# Mutating a minibinder against an M48 metallopeptidase

One arginine on the target, an M48 family metallopeptidase from a Bacteroidales bacterium, meets a helix, a strand and the very last residue of this 64-residue minibinder. Every structure and binding change described here is a computational prediction, not an observation.

Target sequence: MTRSQVEHFVQQKTAWIRVRQQAVQQEPALPPAGRELEQLKKQAAEKFRELALPWEHRFKERYGVAPQRWTVRLMDTRWGSCSLKTGRITLNLRLLYKLDDCIEYIIVHELCHLLVPGHDKRFYTLLEQELPDWKSRKKRLNG

Starting binder: FDGLYEFLRLNEDRYGDYLELYRRGRLSDDAYDELMNEALDYFYERYSPEELRRGFPDYYWHER

The two are predicted to dock like this:
Amino acid sequence: MTRSQVEHFVQQKTAWIRVRQQAVQQEPALPPAGRELEQLKKQAAEKFRELALPWEHRFKERYGVAPQRWTVRLMDTRWGSCSLKTGRITLNLRLLYKLDDCIEYIIVHELCHLLVPGHDKRFYTLLEQELPDWKSRKKRLNG
Amino acid sequence: FDGLYEFLRLNEDRYGDYLELYRRGRLSDDAYDELMNEALDYFYERYSPEELRRGFPDYYWHER
């Protein structure tokens, strides 16, 4: 199994999505797989880490939790994810083109999963406590 | 139902080495998380949210 085979599948799906997105709303085209995309991932990782550090410290101090790792991945269906097995939080590369407060919302959302699996009342109580304006940030992220 | 195992099994022609590592409990954390994301992408439009939660029980996400 090779990385090239995975990248080919992703490229085909990404091309179809890109065409439809350009017809419905404006979104910057991303570079194809290669060195330029990897450099963009590094840029995003640096920015997201800078935005995440104060929140990571706050969650560690307040709740005793922290992720093992922050990563960046181009994802079609998710803005972020949290793996409880490995402690990895993954942020979507496309967040790089969003306002900082939208990026922060996703960061806090995924940090909340370290404490509350799922999206029940406990999760939203914690999210609202940490980020009272999360609903407006979510609207701007999607809109 | 184990979403990562099913993904690797259904795509054994591409992921056979990783399938073997997963069966033996020897998949690295980095490979595990990368393949979990690939598996979730693969099944996202094919299963209900409830089925996805059952297939990926320690994985949580914000929908785009």
């Amino acid at each position: 199994m090779t990385r090239s085979q995975v990248e080919h599948f992703v490229q085909q799906k990404t091309a179809w999505i890109r065409v439809r997105q350009q017809a419905v709303q404006q979104e910057p085209a991303l570079p194809p797989a290669g060195r330029e995309l990897e450099q963009l991932k590094k840029q995003a990782a640096e920015k997201f880490r800078e935005l995440a550090l104060p929140w990571e410290h706050r969650f560690k101090e307040r709740y005793g939790v922290a992720p093992q790792r922050w990563t960046v991945r181009l994802m079609d269906t998710r803005w972020g994810s949290c793996s409880l097995k490995t402690g990895r939080i993954t942020l979507n590369l496309r967040l790089l083109y969003k306002l900082d407060d939208c990026i922060e919302y996703i960061i806090v959302h995924e940090l909340c999963h370290l404490l509350v699996p799922g999206h029940d009342k406990r999760f939203y109580t914690l999210l609202e406590q940490e980020l009272p304006d999360w609903k407006s940030r979510k609207k701007r992220l999607n809109g | 139902f184990d979403g990562l195992y099913e993904f690797l099994r259904l795509n054994e022609d591409r992921y056979g080495d990783y399938l073997e590592l997963y069966r033996r409990g020897r998949l690295s954390d980095d490979a595990y998380d990368e393949l979990m994301n690939e598996a979730l992408d693969y099944f996202y439009e094919r299963y209900s949210p409830e089925e996805l939660r059952r297939g990926f029980p320690d994985y949580y996400w914000h929908e785009r």

That arginine is R78. The binder's second helix offers acidic side chains to it and to the target's R69, R73 and R88, while the binder's strand pairs with the backbone of target W79, G80 and C82. Each variant is made from the running best, initially the starting design.

## E34D and E63M

This variant is about as likely to bind as the start, by the model, and is set aside. Binder E34 forms salt bridges with target R73 and R88; the shorter aspartate reaches only R88. Methionine 63, like the glutamate, only grazes the target. Binder D30 also loses its bridge to target R88, and binder Y32 its contact with target T86.

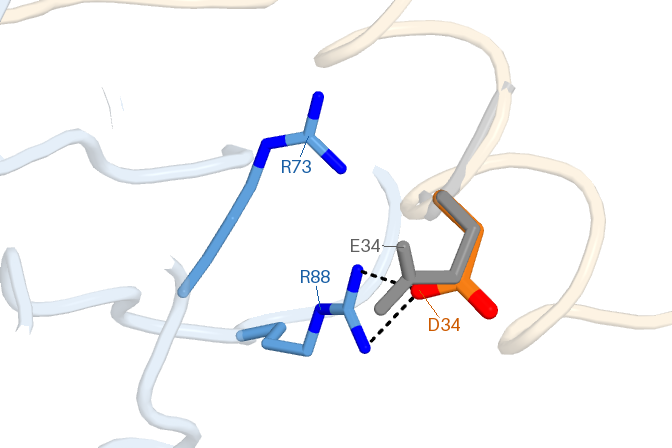
E34D beside target R73 and R88, with the old side chain gray, the new one orange and target residues blue. Throughout, dashed lines are the polar contacts of just the one model drawn; a bond that most other predictions lack is treated as absent in the text.

## Y42F

Y42F leaves the predicted chance of binding essentially unchanged and is not kept. It removes a hydroxyl from the binder's second helix, at a position where neither ring touches the target consistently.

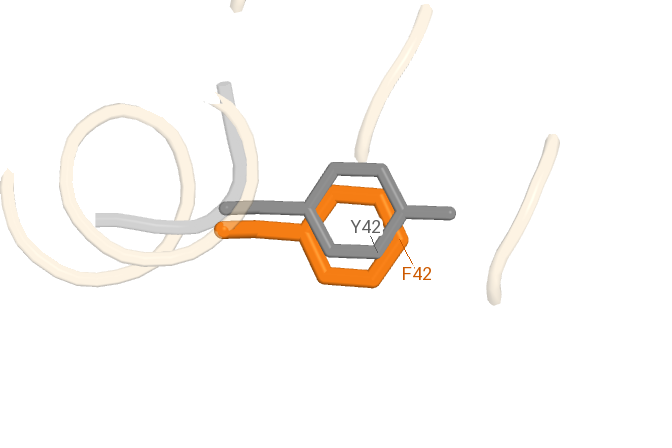
Y42F, with no target residue near enough to draw.

## Y18R and Y44L

The model finds this pair far less likely to bind. Binder Y18, in the first helix, rests against target M1, and Y44, in the second, against target T77. The variant cannot be placed reliably. Lost aromatic packing may be the cause, but either mutation could be responsible.

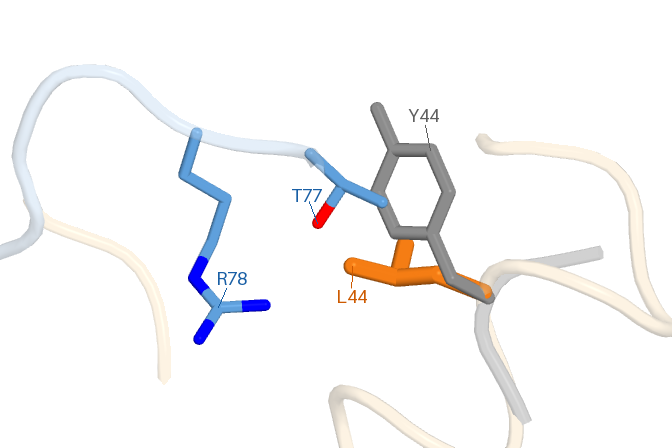
Y44L overlaid on the earlier design's pose, near target T77 and R78.

## D30E and L40E

Binding becomes much less likely in the model with these two second-helix mutations. Binder D30 pairs with target R69 and R88, and binder L40 lies against target R78. Glutamates might seem suited to these arginines, yet no dependable pose emerges. The longer acid at 30 may fit poorly, or position 40 may need a nonpolar surface.

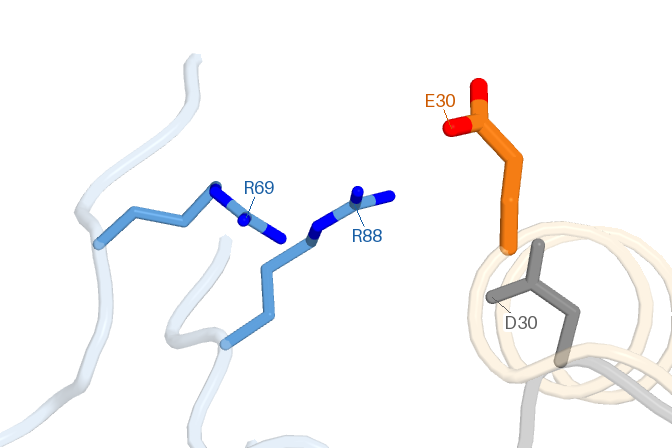
D30E with target R69 and R88.

## Y15F

With Y15F, the design is no more or less likely to bind, by the model, and the tyrosine stays. In the binder's first helix it touches target M1 and V6, whereas phenylalanine makes no lasting contact, suggesting that this packing contributes little.

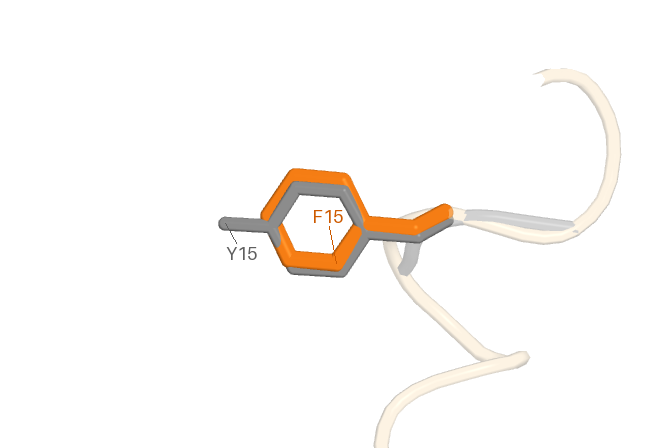
Y15F, with the old binder overlaid on the new pose and no target residue close enough to show.

## W61F and H62Y

Together, these strand mutations make predicted binding far less likely. Binder F61 still contacts target R78 and S81. Binder Y62 keeps the backbone pairing and the hydrogen bond to target Y105 and adds packing on W79, but loses a backbone hydrogen bond to E110. Binder R64 gains a hydrogen bond to the backbone of target D76. Such similar contacts do not readily explain the drop.

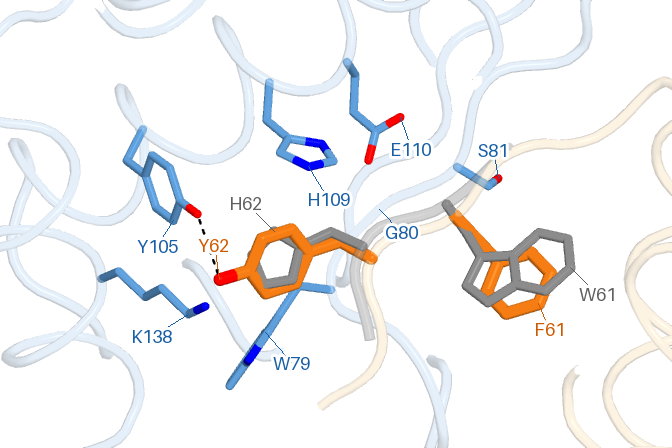
W61F and H62Y among target residues including W79, S81, Y105, H109 and E110.

## N37Q and L40F

This variant is more likely to bind, by the model, and becomes the running best. In the binder's second helix, N37 leans on target R73 and hydrogen-bonds to R78. Glutamine, one carbon longer, keeps both contacts and adds hydrogen bonds to target S81 and T90.

Binder F40 lies against target R78 as leucine did, and binder Y59 gains a hydrogen bond to that arginine. Glutamine's reach could help, as could an aromatic ring beside a positive charge, but their contributions cannot be separated.

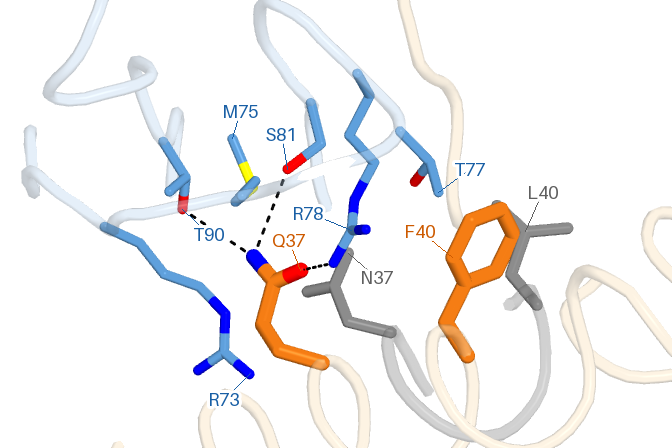
N37Q and L40F with target residues including R73, R78, S81 and T90.

## R64W

The modelled likelihood of binding holds steady with R64W, which is not adopted. The binder's terminal arginine forms a salt bridge with target E27 but sits near the positive R94. Tryptophan gives up both, keeps the contacts with target T77 through W79, and adds packing on D76 and R94. Binder Y59 also settles against target R78. Gains and losses may cancel.

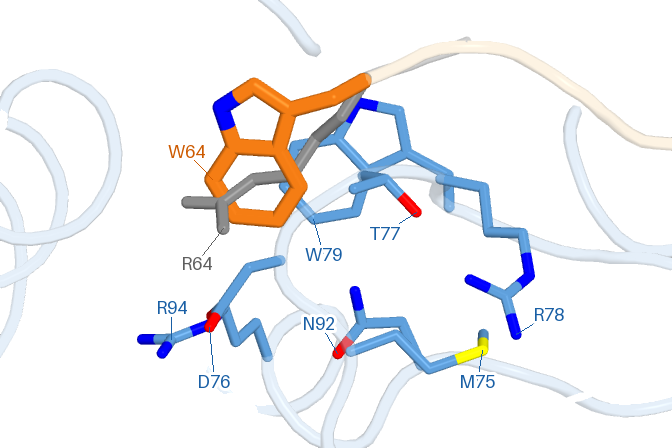
R64W near target D76, T77, R78, W79 and R94.

## E34R and H62Y

By the model, this combination is much less likely to bind, and its position on the target is uncertain. Binder E34 bridges target R73 and R88, so an arginine there probably meets repulsion. Tyrosine may also crowd the place where binder H62 meets target Y105, I106 and H109, though neither mutation is tested alone.

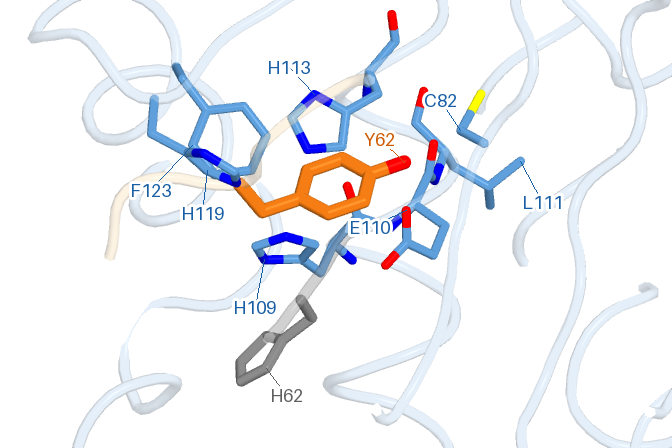
H62Y overlaid on the earlier design's pose, near target H109, E110, H113 and H119.

## D30M and R46Y

These second-helix mutations leave the design about equally likely to bind in the model, and neither is kept. Methionine trades binder D30's salt bridges with target R69 and R88 for a glancing touch, so those bridges appear dispensable here. Position 46 has no stable contact before or after, while binder D58 gains packing on target K85.

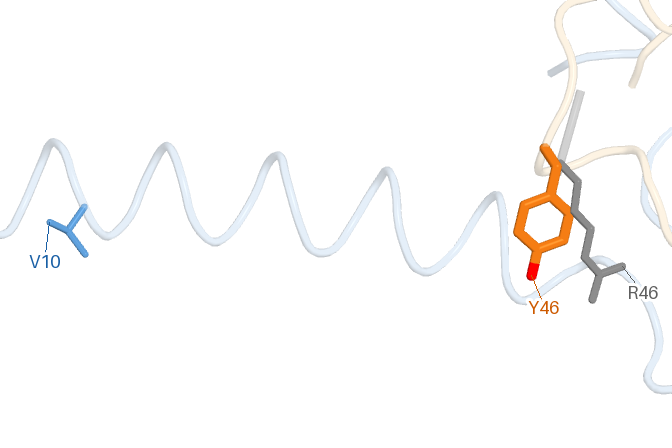
R46Y with target V10.

## E38F

E38F makes no real difference to how likely the model considers binding, so the glutamate remains. In the running best, this second-helix residue only brushes target R73, and phenylalanine does the same.

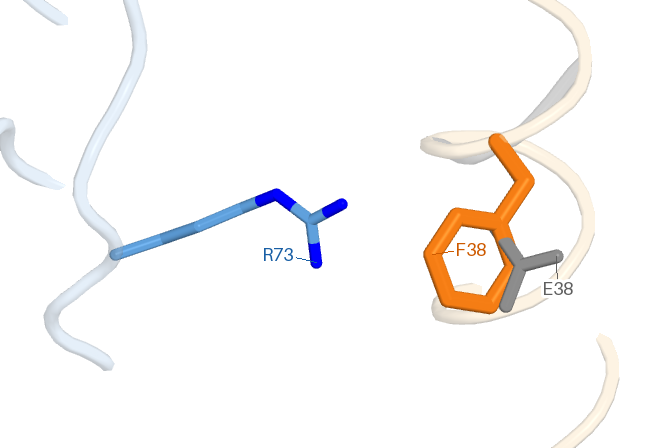
E38F beside target R73, with the old binder overlaid on the new pose.

## Y59D

On its own, Y59D makes the design far less likely to bind, by the model. This tyrosine in the binder's strand hydrogen-bonds to target R78 and S81 and rests on S81. With aspartate, no reliable pose is found. A negative charge apparently cannot replace the ring's reach and surface.

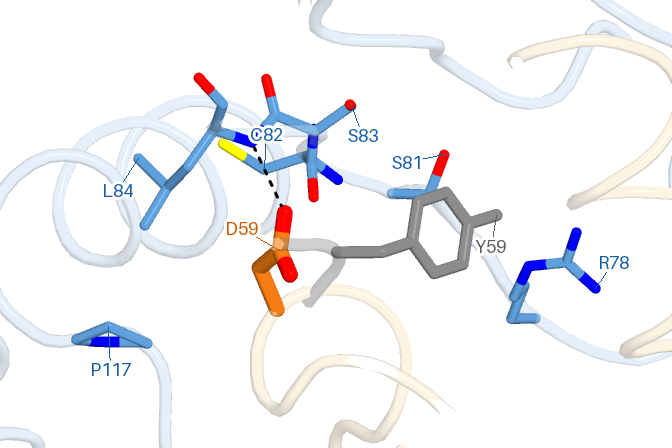
Y59D with target residues including R78, S81 and S83.

## M36S

Predicted binding is about as likely with M36S as without, and the running best stands. Although it lies in the binder's second helix, position 36 has no persistent target contact as either methionine or serine.

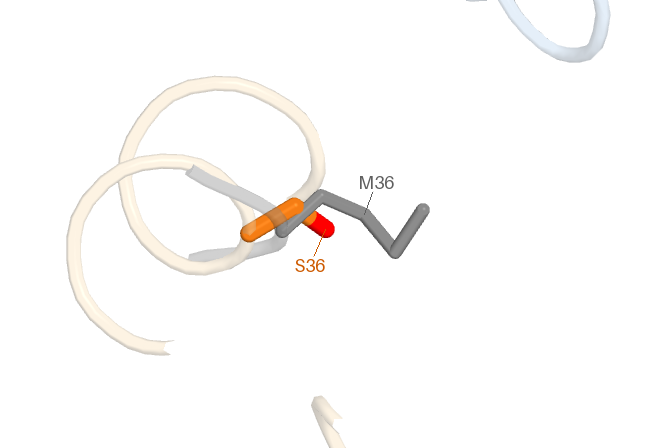
M36S, with no target residue within drawing distance.

## E34L and E63F

The model rates this variant far less likely to bind. Leucine at binder position 34 loses the salt bridges to target R73 and R88, and binder Q37 loses its hydrogen bond to target R78. Strand position 63 still only skims target T77 through W79. The lost charge at 34 is a plausible cause, though it is not isolated.

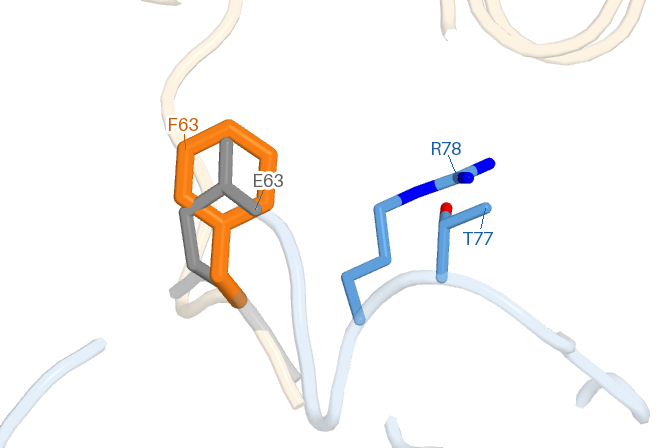
E63F beside target T77 and R78.

## D29H

D29H sharply lowers the predicted likelihood of binding. Binder D29, in the second helix, sits against target T86, and the histidine variant has no trustworthy placement. That one contact hardly explains the effect; losing negative charge near a basic surface may contribute.

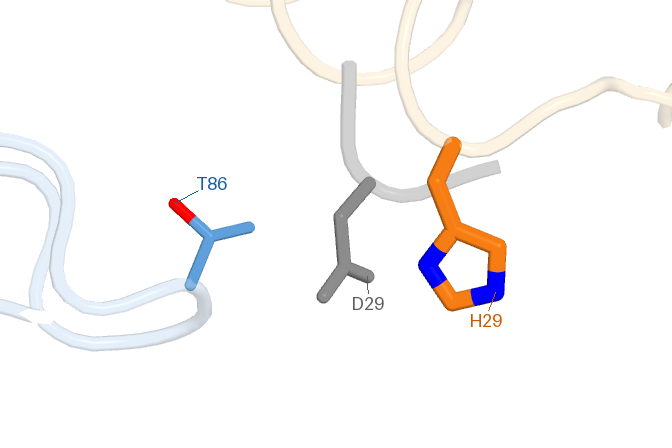
D29H overlaid on the earlier design's pose, beside target T86.

## E34D

With E34D alone, the design is more likely to bind, by the model, and the mutation is kept. Binder D34 retains the salt bridge to target R88 and drops the one to R73, so the contacts do not explain the gain. Its earlier, neutral appearance included E63M and lacked N37Q and L40F; either difference could matter.

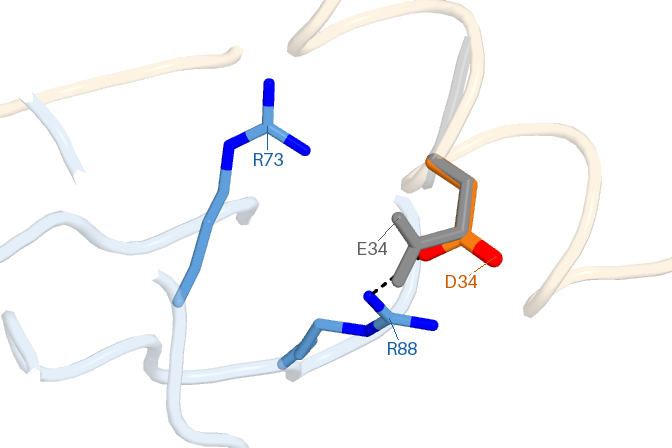
E34D with target R73 and R88.

## The resulting design

The overall best carries E34D, N37Q and L40F, and is far more likely to bind than the start, by the model.

Final binder: FDGLYEFLRLNEDRYGDYLELYRRGRLSDDAYDDLMQEAFDYFYERYSPEELRRGFPDYYWHER

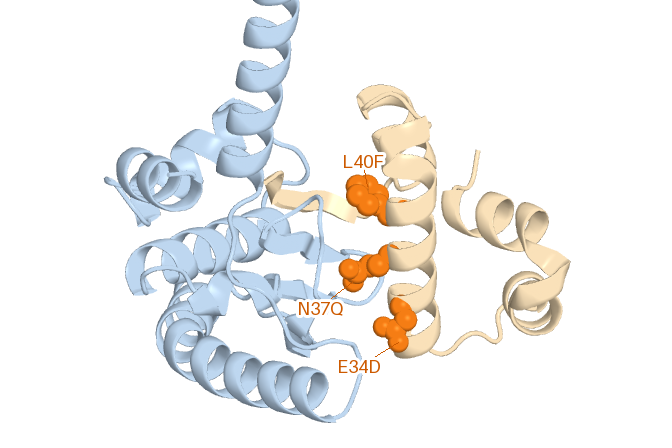
The final complex, with the target pale blue, the binder pale orange and the mutated side chains as orange spheres.

## What this target wants

The predictions favor an acidic helix facing the target's arginines: binder D33 and D34 against R88, and binder D41 against R73 and R78. They also favor aspartate at 29 and, as a pair, a long polar glutamine at 37 with an aromatic ring at 40.

Along the binder's strand, they favor backbone pairing through Y60 and H62, with tyrosine at 59 reaching target R78 and S81, and W61 and H62 left in place. Binder positions 15, 36, 38, 42, 46 and 64 tolerate the replacements tried.

The predictions argue against D29H and Y59D individually, and against the pairs Y18R/Y44L, D30E/L40E, W61F/H62Y, E34R/H62Y and E34L/E63F. Around target R78, they favor keeping rings and hydrogen bonds over adding more acids.